Designing a nanobody against a DUF721 domain-containing protein

The surface our nanobody covers is mostly helical: a phenylalanine and a leucine among small hydroxyl-bearing residues and positively charged side chains, with a strand alongside. It belongs to a DUF721 domain-containing protein from a Gammaproteobacteria bacterium.

Here is the target: MKKISSFLPKHVINKQDLLTHINTQLNHILEDKLKTKVTITSIKDNILIVFCEDSSVATLMRFEKHRYLKLLNQNSRIKILDMKICI

And here is the starting nanobody: DVQLVESGGGLVHPGGSLRLSCAASGRTFSDLSFGWFRQAPGKDREFVAAIEPIGDPTYYADSVQGRFTISRDNDKNSVYLQMNSLKPEDTAVYYCAALAIYYDSDGYSEKIYWGRGTQVTVSS

This is the structural model for those sequences.
Amino acid sequence: MKKISSFLPKHVINKQDLLTHINTQLNHILEDKLKTKVTITSIKDNILIVFCEDSSVATLMRFEKHRYLKLLNQNSRIKILDMKICI
Amino acid sequence: DVQLVESGGGLVHPGGSLRLSCAASGRTFSDLSFGWFRQAPGKDREFVAAIEPIGDPTYYADSVQGRFTISRDNDKNSVYLQMNSLKPEDTAVYYCAALAIYYDSDGYSEKIYWGRGTQVTVSS
Repeated sequence: MKKISSFLPKHVINKQDLLTHINTQLNHILEDKLKTKVTITSIKDNILIVFCEDSSVATLMRFEKHRYLKLLNQNSRIKILDMKICI
Repeated sequence: DVQLVESGGGLVHPGGSLRLSCAASGRTFSDLSFGWFRQAPGKDREFVAAIEPIGDPTYYADSVQGRFTISRDNDKNSVYLQMNSLKPEDTAVYYCAALAIYYDSDGYSEKIYWGRGTQVTVSS
């Protein structure tokens, strides 16, 4: 599909801005050792798709998923229902 | 299902040591990741340490790095937390946790199983 900025729907632009915002929020709440190793790559049906650098990072994220969801939802523009942790 | 029973908590003076144990049952122990968490009165539960099934990678919260050691014994279906150089701020209920990953046609999902906790008190 051809991208023409004058024809981009507002929800497409808002989705990219939303993704950037949530990644910034996550980066603020992550422990320092994790900050460069975790990225939210997309949002599907209010579920974050989260990629981790390796299995070690994924394990920590899975243990702490509930806490991160709680913190993200306190300041989120949308309701975040879950994270899917991928490597 | 995974069942976890912690033991080894108690009262100890600052600078002392304790070894916590966590006995696991109900699923193949060697497939699980394990962690220790703690919760002080009036505070949120916080991560302490974790250990993976293979390659024995370990992870520690900054507040315990160098003082605490997580380990596992697959033959005894047990996980341990060796706590050295204990400080009053280490006072908390310590919980063992197991992380199980389930695979299905929709991808991966995870479940965390929690133990009942064991009290650790560090005071003069």

Numbering runs sequentially along each chain, with no antibody scheme. Every structure is predicted, and every verdict on binding is computed from those structures rather than measured.

At the outset, the binder's Phe37, Ala97, Leu99 and Ile112 gather around target Phe63, while binder Glu110 forms salt bridges with target Arg62 and Lys65. Each step makes substitutions in the best binder so far, the incumbent.

Step 1. We begin with tyrosine 59 to arginine in CDR2 and glutamate 110 to phenylalanine in CDR3. The tyrosine rests on target Ser56 and Leu60, and the glutamate makes those salt bridges. The variant is expected to be a much weaker binder, and it cannot be placed reliably on the target. Losing the charge pairing, the tyrosine's packing, or both could explain this.

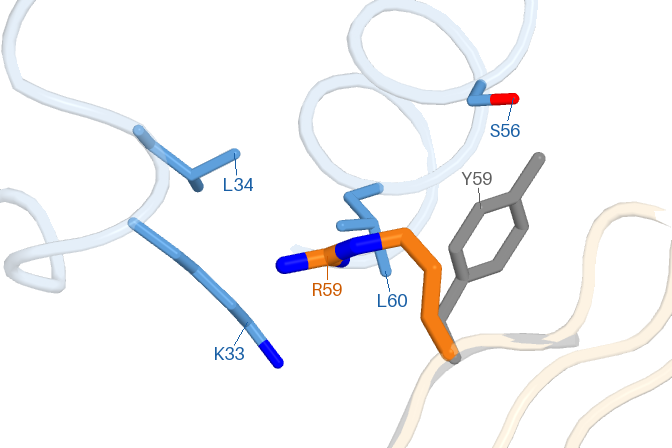
Tyrosine 59 to arginine on the earlier pose, old side chain gray and new orange, with target Lys33, Leu34, Ser56 and Leu60 in blue. Only one of the repeated predictions is pictured each time, with dashes for its possible hydrogen bonds; the text goes by what most predictions agree on, which may be fewer bonds.

Step 2. Next come glycine 35 to alanine in CDR1 and proline 57 to glycine in CDR2, where the old residues graze target Phe63 and Ser56, respectively. This design is expected to be a stronger binder and becomes the incumbent. Binder Ala35 and Ser33 now meet target Phe63, although target Thr59 loses its hydrogen bond to binder Glu52 and its packing with binder Leu99. A snugger pocket around the ring is plausible, but either substitution may contribute.

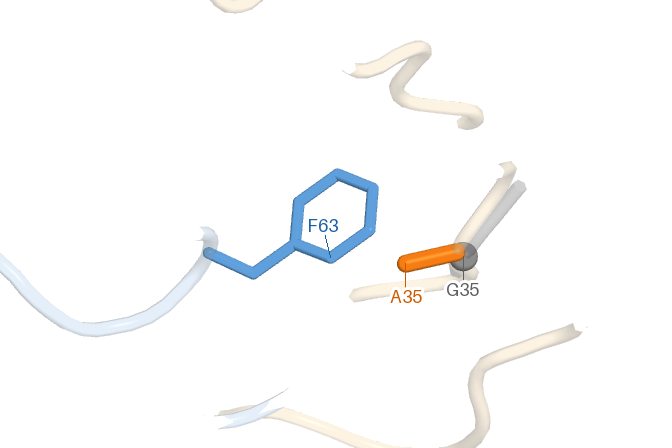
Glycine 35 to alanine, with target Phe63.

Step 3. Now take tyrosine 59 to lysine with isoleucine 101 to phenylalanine. In this incumbent the tyrosine hydrogen-bonds to target Glu31 and lies against target Lys33, Leu34 and Leu60; the isoleucine, in CDR3, meets target Arg62. We expect a much weaker binder. The lysine touches target Ser56 and approaches target Lys37, which may repel it. The phenylalanine keeps the arginine contact, but binder Tyr108 loses its backbone hydrogen bond to target Lys84.

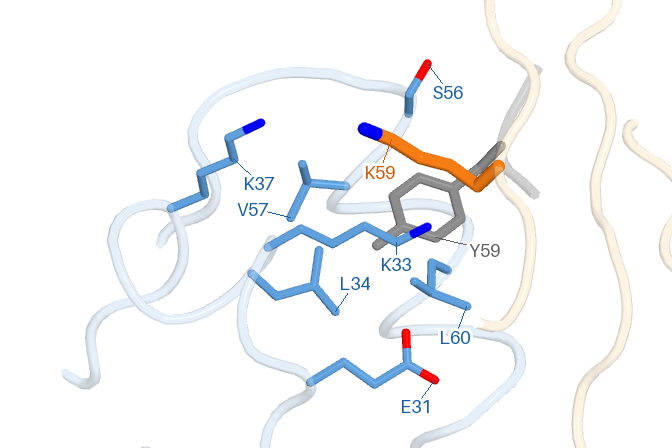
Tyrosine 59 to lysine, with target Glu31, Lys33, Lys37 and Ser56.

Step 4. Here we change alanine 50 to isoleucine in CDR2 and isoleucine 112 to phenylalanine in CDR3. Both old residues touch target Phe63. The result is expected to be a weaker binder. Binder Ile50 instead meets target Thr59 and Leu60, and binder Phe112 meets target Arg62 and Phe63. Binder Trp114 joins the pocket as Ser33 leaves it, and binder Glu52 shifts its hydrogen bonds, suggesting that extra bulk disturbs the fit.

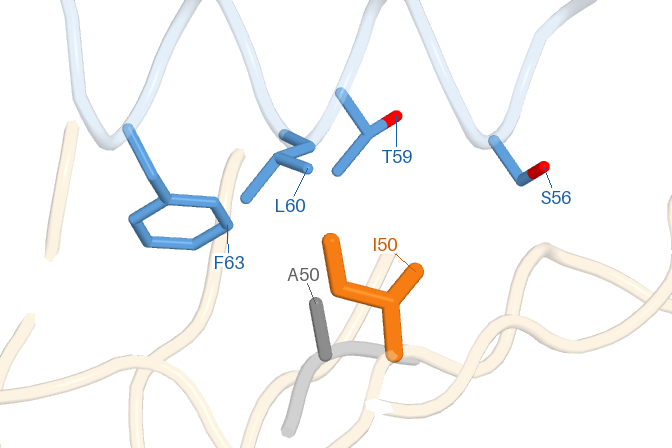
Alanine 50 to isoleucine, with target Thr59, Leu60 and Phe63.

Step 5. Within CDR3, consider leucine 99 to glutamine and tyrosine 108 to aspartate. The leucine sits against target Arg62 and Phe63; the tyrosine hydrogen-bonds through its backbone to target Lys84 and also bonds to the backbone of target Ile85. A much weaker binder is expected, with no dependable arrangement of the complex. Polar replacements probably cover this surface poorly.

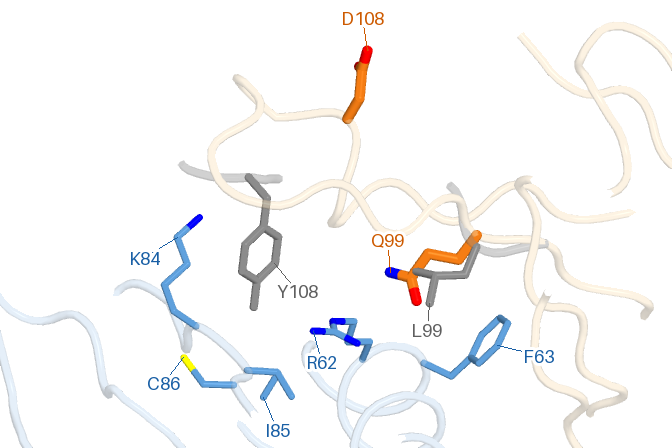
Leucine 99 to glutamine and tyrosine 108 to aspartate on the earlier pose, with target Arg62, Phe63 and Lys84.

Step 6. The same contacts are in play with leucine 99 to aspartate and tyrosine 108 to lysine. This pair is also expected to give a much weaker binder, and its placement is uncertain. One likely cost is burying a carboxylate beside target Phe63.

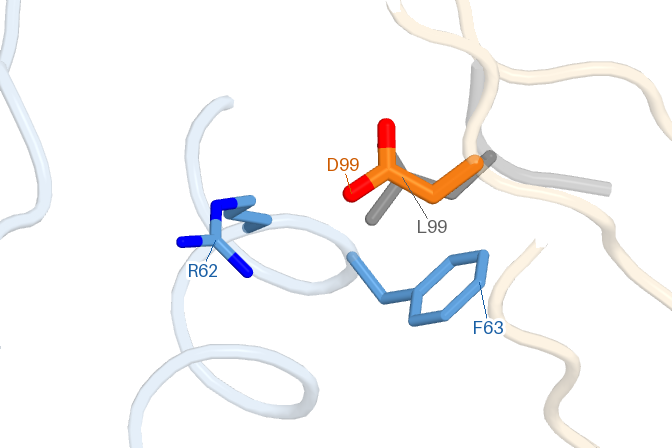
Leucine 99 to aspartate, with target Arg62 and Phe63.

Step 7. We turn to alanine 97 to leucine and isoleucine 101 to valine, at CDR3 positions touching target Phe63 and Arg62, respectively. The variant is expected to be a far weaker binder. No trustworthy complex emerges, so we can only suspect that leucine crowds the target's ring or that valine gives up useful contact.

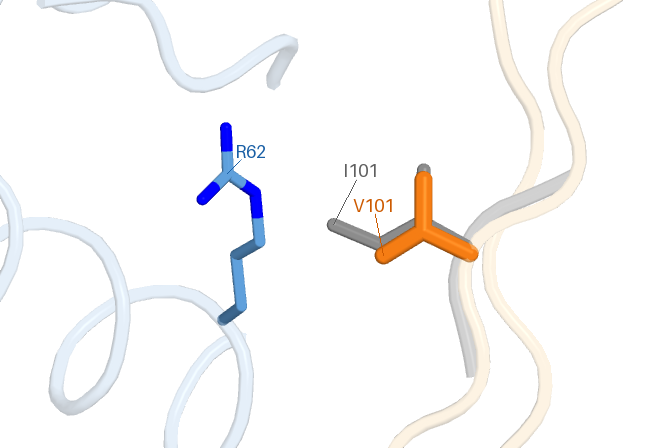
Isoleucine 101 to valine on the earlier pose, with target Arg62.

Step 8. This step combines glycine 57 to glutamine with isoleucine 101 to glutamine. The glycine brushes target Ser56, and the isoleucine leans on target Arg62. Expect a much weaker binder, without a settled position on the target. CDR2 may need glycine's backbone freedom, or the isoleucine's packing may be missed.

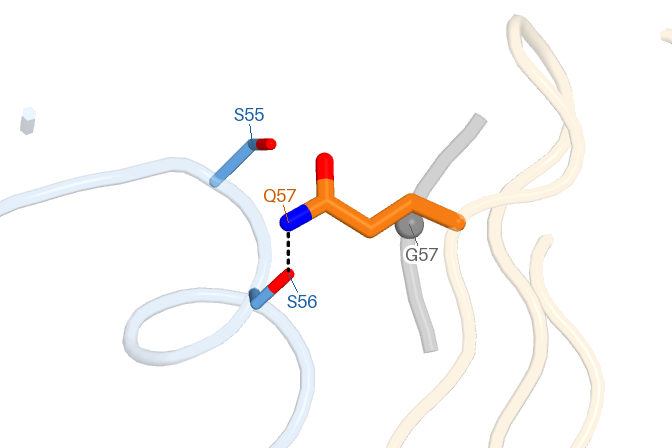
Glycine 57 to glutamine, with target Ser55 and Ser56.

Step 9. Neighbours in CDR3 change together: alanine 97 to phenylalanine and alanine 98 to valine. The first presses on target Phe63, which the second hardly reaches. The design is expected to be a much weaker binder, and its docking is unresolved. As in step 7, a large residue at binder position 97 may take space the target's ring needs.

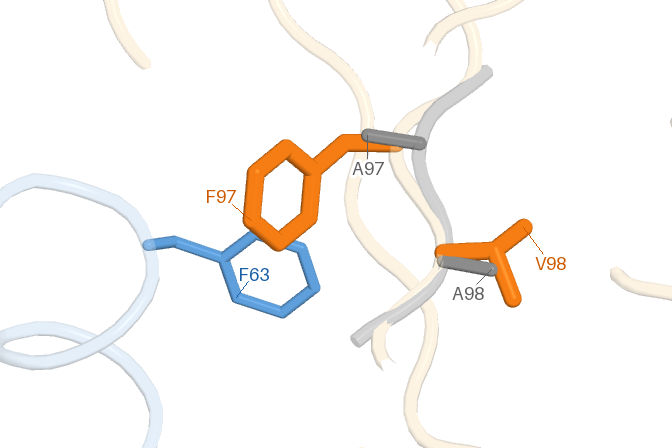
Alanine 97 to phenylalanine and alanine 98 to valine on the earlier pose, with target Phe63.

Step 10. Now we pair phenylalanine 34 to tyrosine, in CDR1, with tyrosine 59 to glutamate. The phenylalanine skims target Phe63, while the old tyrosine spans target Glu31, Lys33, Leu34 and Leu60. A much weaker binder is the expectation. Binder Tyr34 stays peripheral. Binder Glu59 gains a salt bridge to target Lys33 and a hydrogen bond to target Ser56, but sits near target Asp54. Repulsion and the lost ring may outweigh those gains.

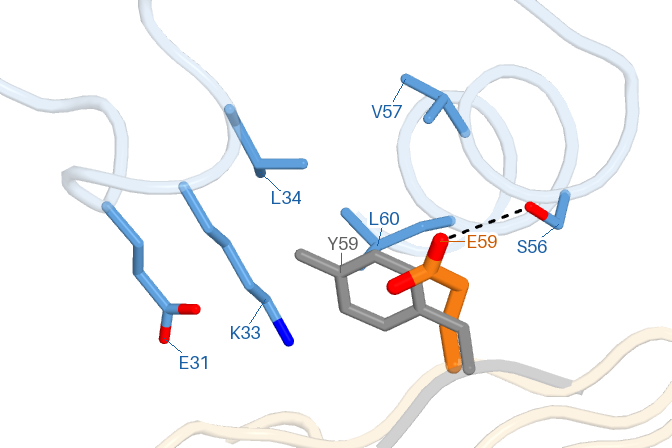
Tyrosine 59 to glutamate, with target Glu31, Lys33, Ser56 and Leu60.

Step 11. What about tyrosine 59 to methionine with leucine 99 to proline? The tyrosine covers that same patch, and the leucine meets target Arg62 and Phe63. This is expected to be a much weaker binder, with no credible pose to inspect. Methionine lacks the hydroxyl, and proline may distort CDR3.

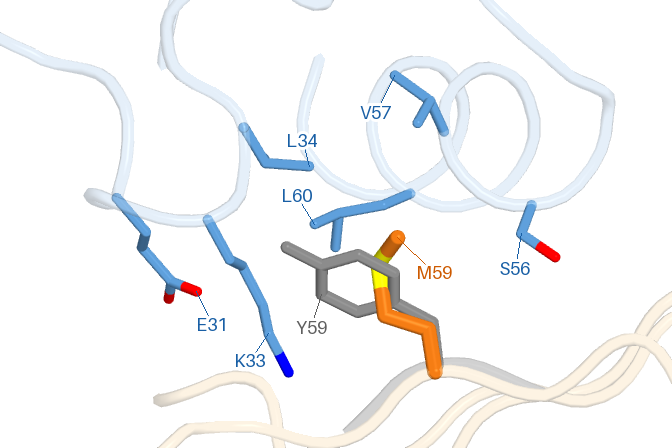
Tyrosine 59 to methionine, with target Glu31, Lys33, Leu34 and Leu60.

Step 12. Next are glutamate 52 to threonine and leucine 99 to glutamate. The old glutamate, in CDR2, hydrogen-bonds to target Ser55 and Ser56, and the leucine still lies on target Arg62 and Phe63. We expect a far weaker binder, and the complex is poorly defined. Even with an arginine nearby, an acid seems a poor replacement for leucine, though the threonine may also cost something.

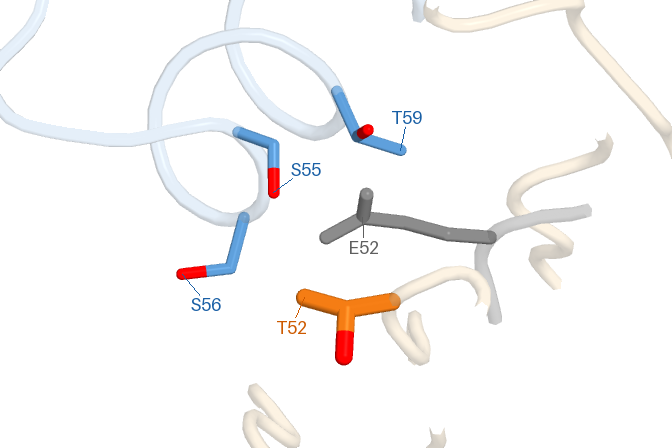
Glutamate 52 to threonine, with target Ser55, Ser56 and Thr59.

Step 13. Threonine 58 to valine, in CDR2, accompanies alanine 97 to leucine. The threonine just reaches target Ser56, and the alanine abuts target Phe63. The variant is expected to be a much weaker binder and finds no convincing placement. Seeing this with a different partner substitution strengthens the suspicion that binder Leu97 is too large.

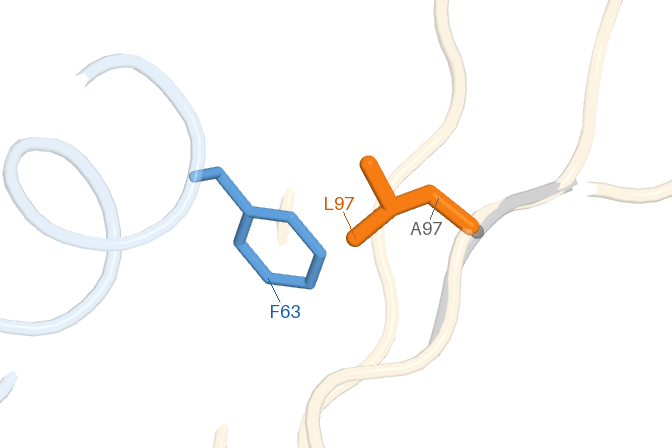
Alanine 97 to leucine on the earlier pose, with target Phe63.

Step 14. Consider glutamate 52 to aspartate and tyrosine 108 to tryptophan. The glutamate hydrogen-bonds to target Ser55 and Ser56, and the tyrosine to the target strand at Lys84 and Ile85. This design is expected to be a stronger binder, so both substitutions carry forward. Binder Asp52 keeps only the bond to target Ser55. Binder Trp108 loses the bond to target Ile85, retains the backbone bond to Lys84, and lies against target Lys84 and Cys86. Its broader ring may cover the strand better, although the aspartate's share cannot be separated out.

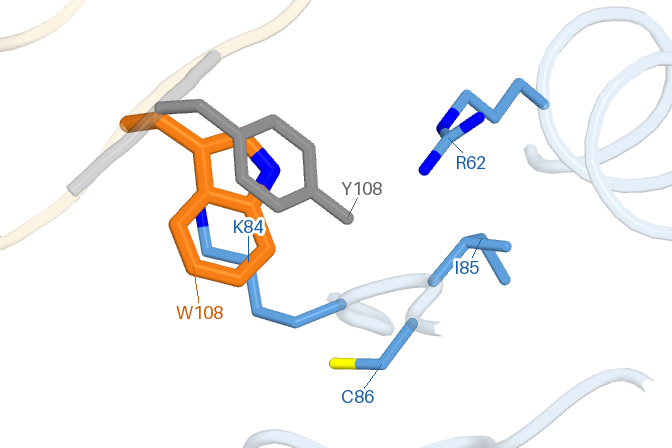
Tyrosine 108 to tryptophan, with target Arg62, Lys84, Ile85 and Cys86.

Step 15. We move to proline 53 to arginine in CDR2 and tyrosine 102 to leucine in CDR3. Neither old residue consistently touches the target. The result is expected to be a stronger binder and takes over as incumbent. The new residues make no lasting contact either, and binder Ser33 slips away from target Phe63. The contacts do not explain this gain.

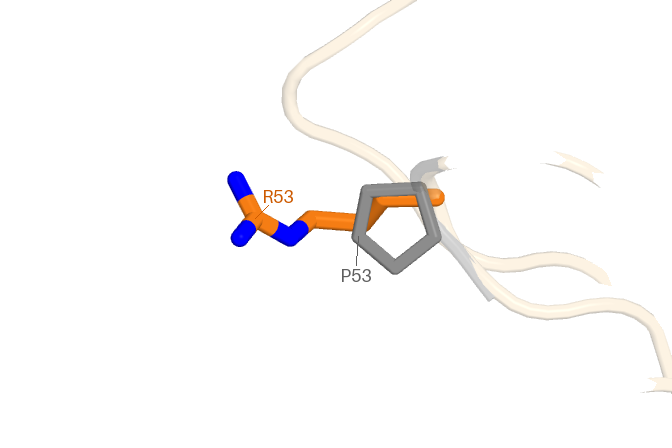
Proline 53 to arginine, with no target residue near enough to draw.

Step 16. Now come alanine 35 to leucine and leucine 99 to tyrosine. Both old residues touch target Phe63, and the leucine also meets target Arg62. A much weaker binder is expected, with no reliable pose. Both replacements are larger, so they may overfill the pocket.

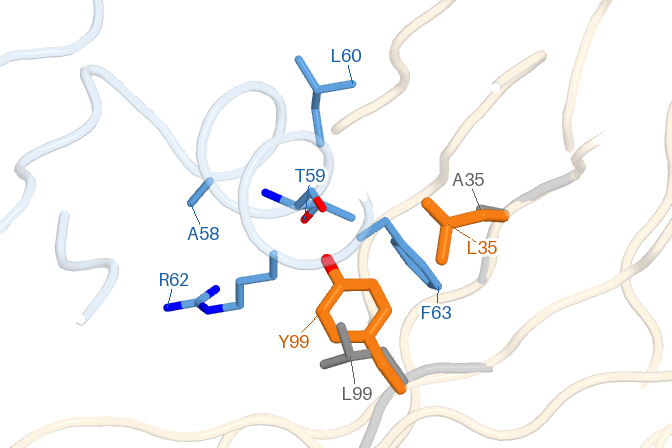
Alanine 35 to leucine and leucine 99 to tyrosine on the earlier pose, with target Thr59, Arg62 and Phe63.

Step 17. Take phenylalanine 34 to leucine with isoleucine 51 to valine, in CDR1 and CDR2. The originals make only glancing contact with target Phe63 and Thr59, respectively. This variant is expected to be a much weaker binder, and its position is uncertain. Such light contacts hardly explain that; perhaps these residues support the loops from within.

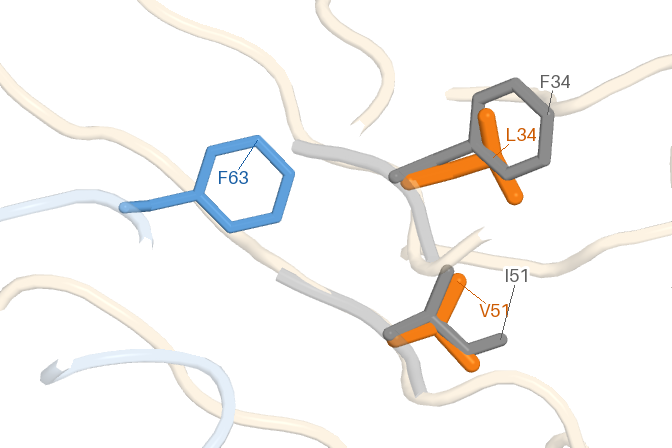
Phenylalanine 34 to leucine and isoleucine 51 to valine on the earlier pose, with target Phe63.

Step 18. Here we have threonine 58 to methionine and isoleucine 101 to serine. In this incumbent, the old residues merely brush target Ser56 and Arg62, respectively. We expect a much weaker binder. The methionine remains marginal and the serine has no steady contact. Binder Asp62 gains packing against target Lys33, but binder Trp108 loses its hydrogen bond and packing with target Lys84, suggesting that CDR3 has shifted.

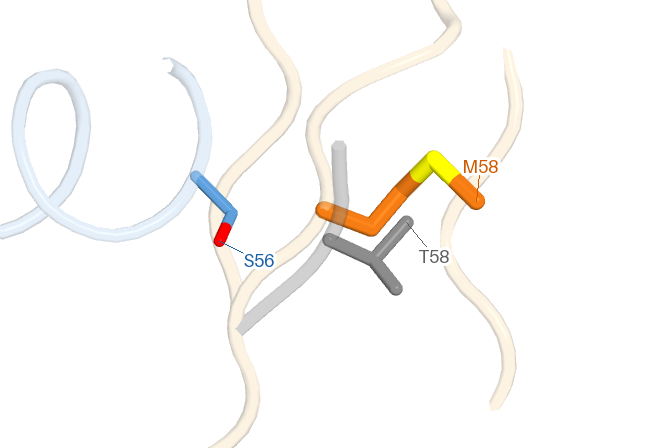
Threonine 58 to methionine, with target Ser56.

Step 19. We combine phenylalanine 34 to valine with tyrosine 59 to valine. The phenylalanine grazes target Phe63; the tyrosine bonds to target Glu31 and covers target Lys33, Leu34 and Leu60. The design is expected to be a far weaker binder, without a well-defined complex. Valine is probably too short to stand in for one or both rings.

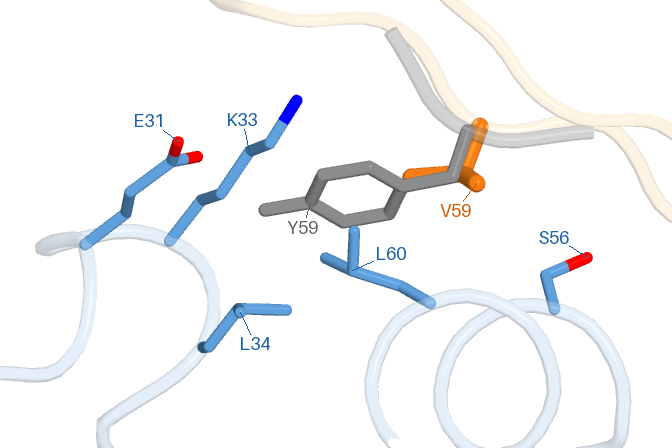
Tyrosine 59 to valine, with target Glu31, Lys33, Leu34 and Leu60.

The best design overall is the incumbent from step 15. It carries glycine 35 to alanine, glutamate 52 to aspartate, proline 53 to arginine, proline 57 to glycine, tyrosine 102 to leucine and tyrosine 108 to tryptophan. Its interface is predicted with confidence, and it is expected to be a much stronger binder than the start.

Here is its sequence: DVQLVESGGGLVHPGGSLRLSCAASGRTFSDLSFAWFRQAPGKDREFVAAIDRIGDGTYYADSVQGRFTISRDNDKNSVYLQMNSLKPEDTAVYYCAALAILYDSDGWSEKIYWGRGTQVTVSS

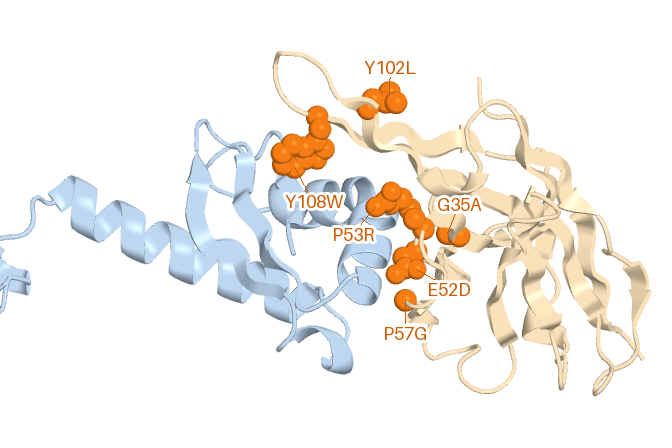
The whole final complex, target pale blue and binder pale orange, with side chains that differ from the start as orange spheres.

So what does this target want? Substitutions came in pairs, so preferences at single positions are inferences. The predictions favor a close-fitting nonpolar pocket for target Phe63, with small alanines at binder positions 35 and 97 and walls of binder Phe37, Leu99 and Ile112. Beside it, they favor keeping binder Tyr59, whose ring and hydroxyl suit the mixed patch of target Glu31, Lys33, Leu34 and Leu60.

Around the rim, the favored design sets Glu110 against target Arg62 and Lys65, the short acid Asp52 against target Ser55, and the broad ring of Trp108 against target Lys84. The binder's framework contributes too: Phe47 rests on target Leu60 and Glu64, while binder Tyr60 and Asp62 hold target Lys33 through a backbone hydrogen bond and a salt bridge.

The predictions argue against adding bulk to the pocket, putting polar residues or proline at binder position 99, and trading binder Tyr59 for a charged or aliphatic side chain. They also favor leaving binder Phe34 and Ile101 alone, however lightly these touch the target.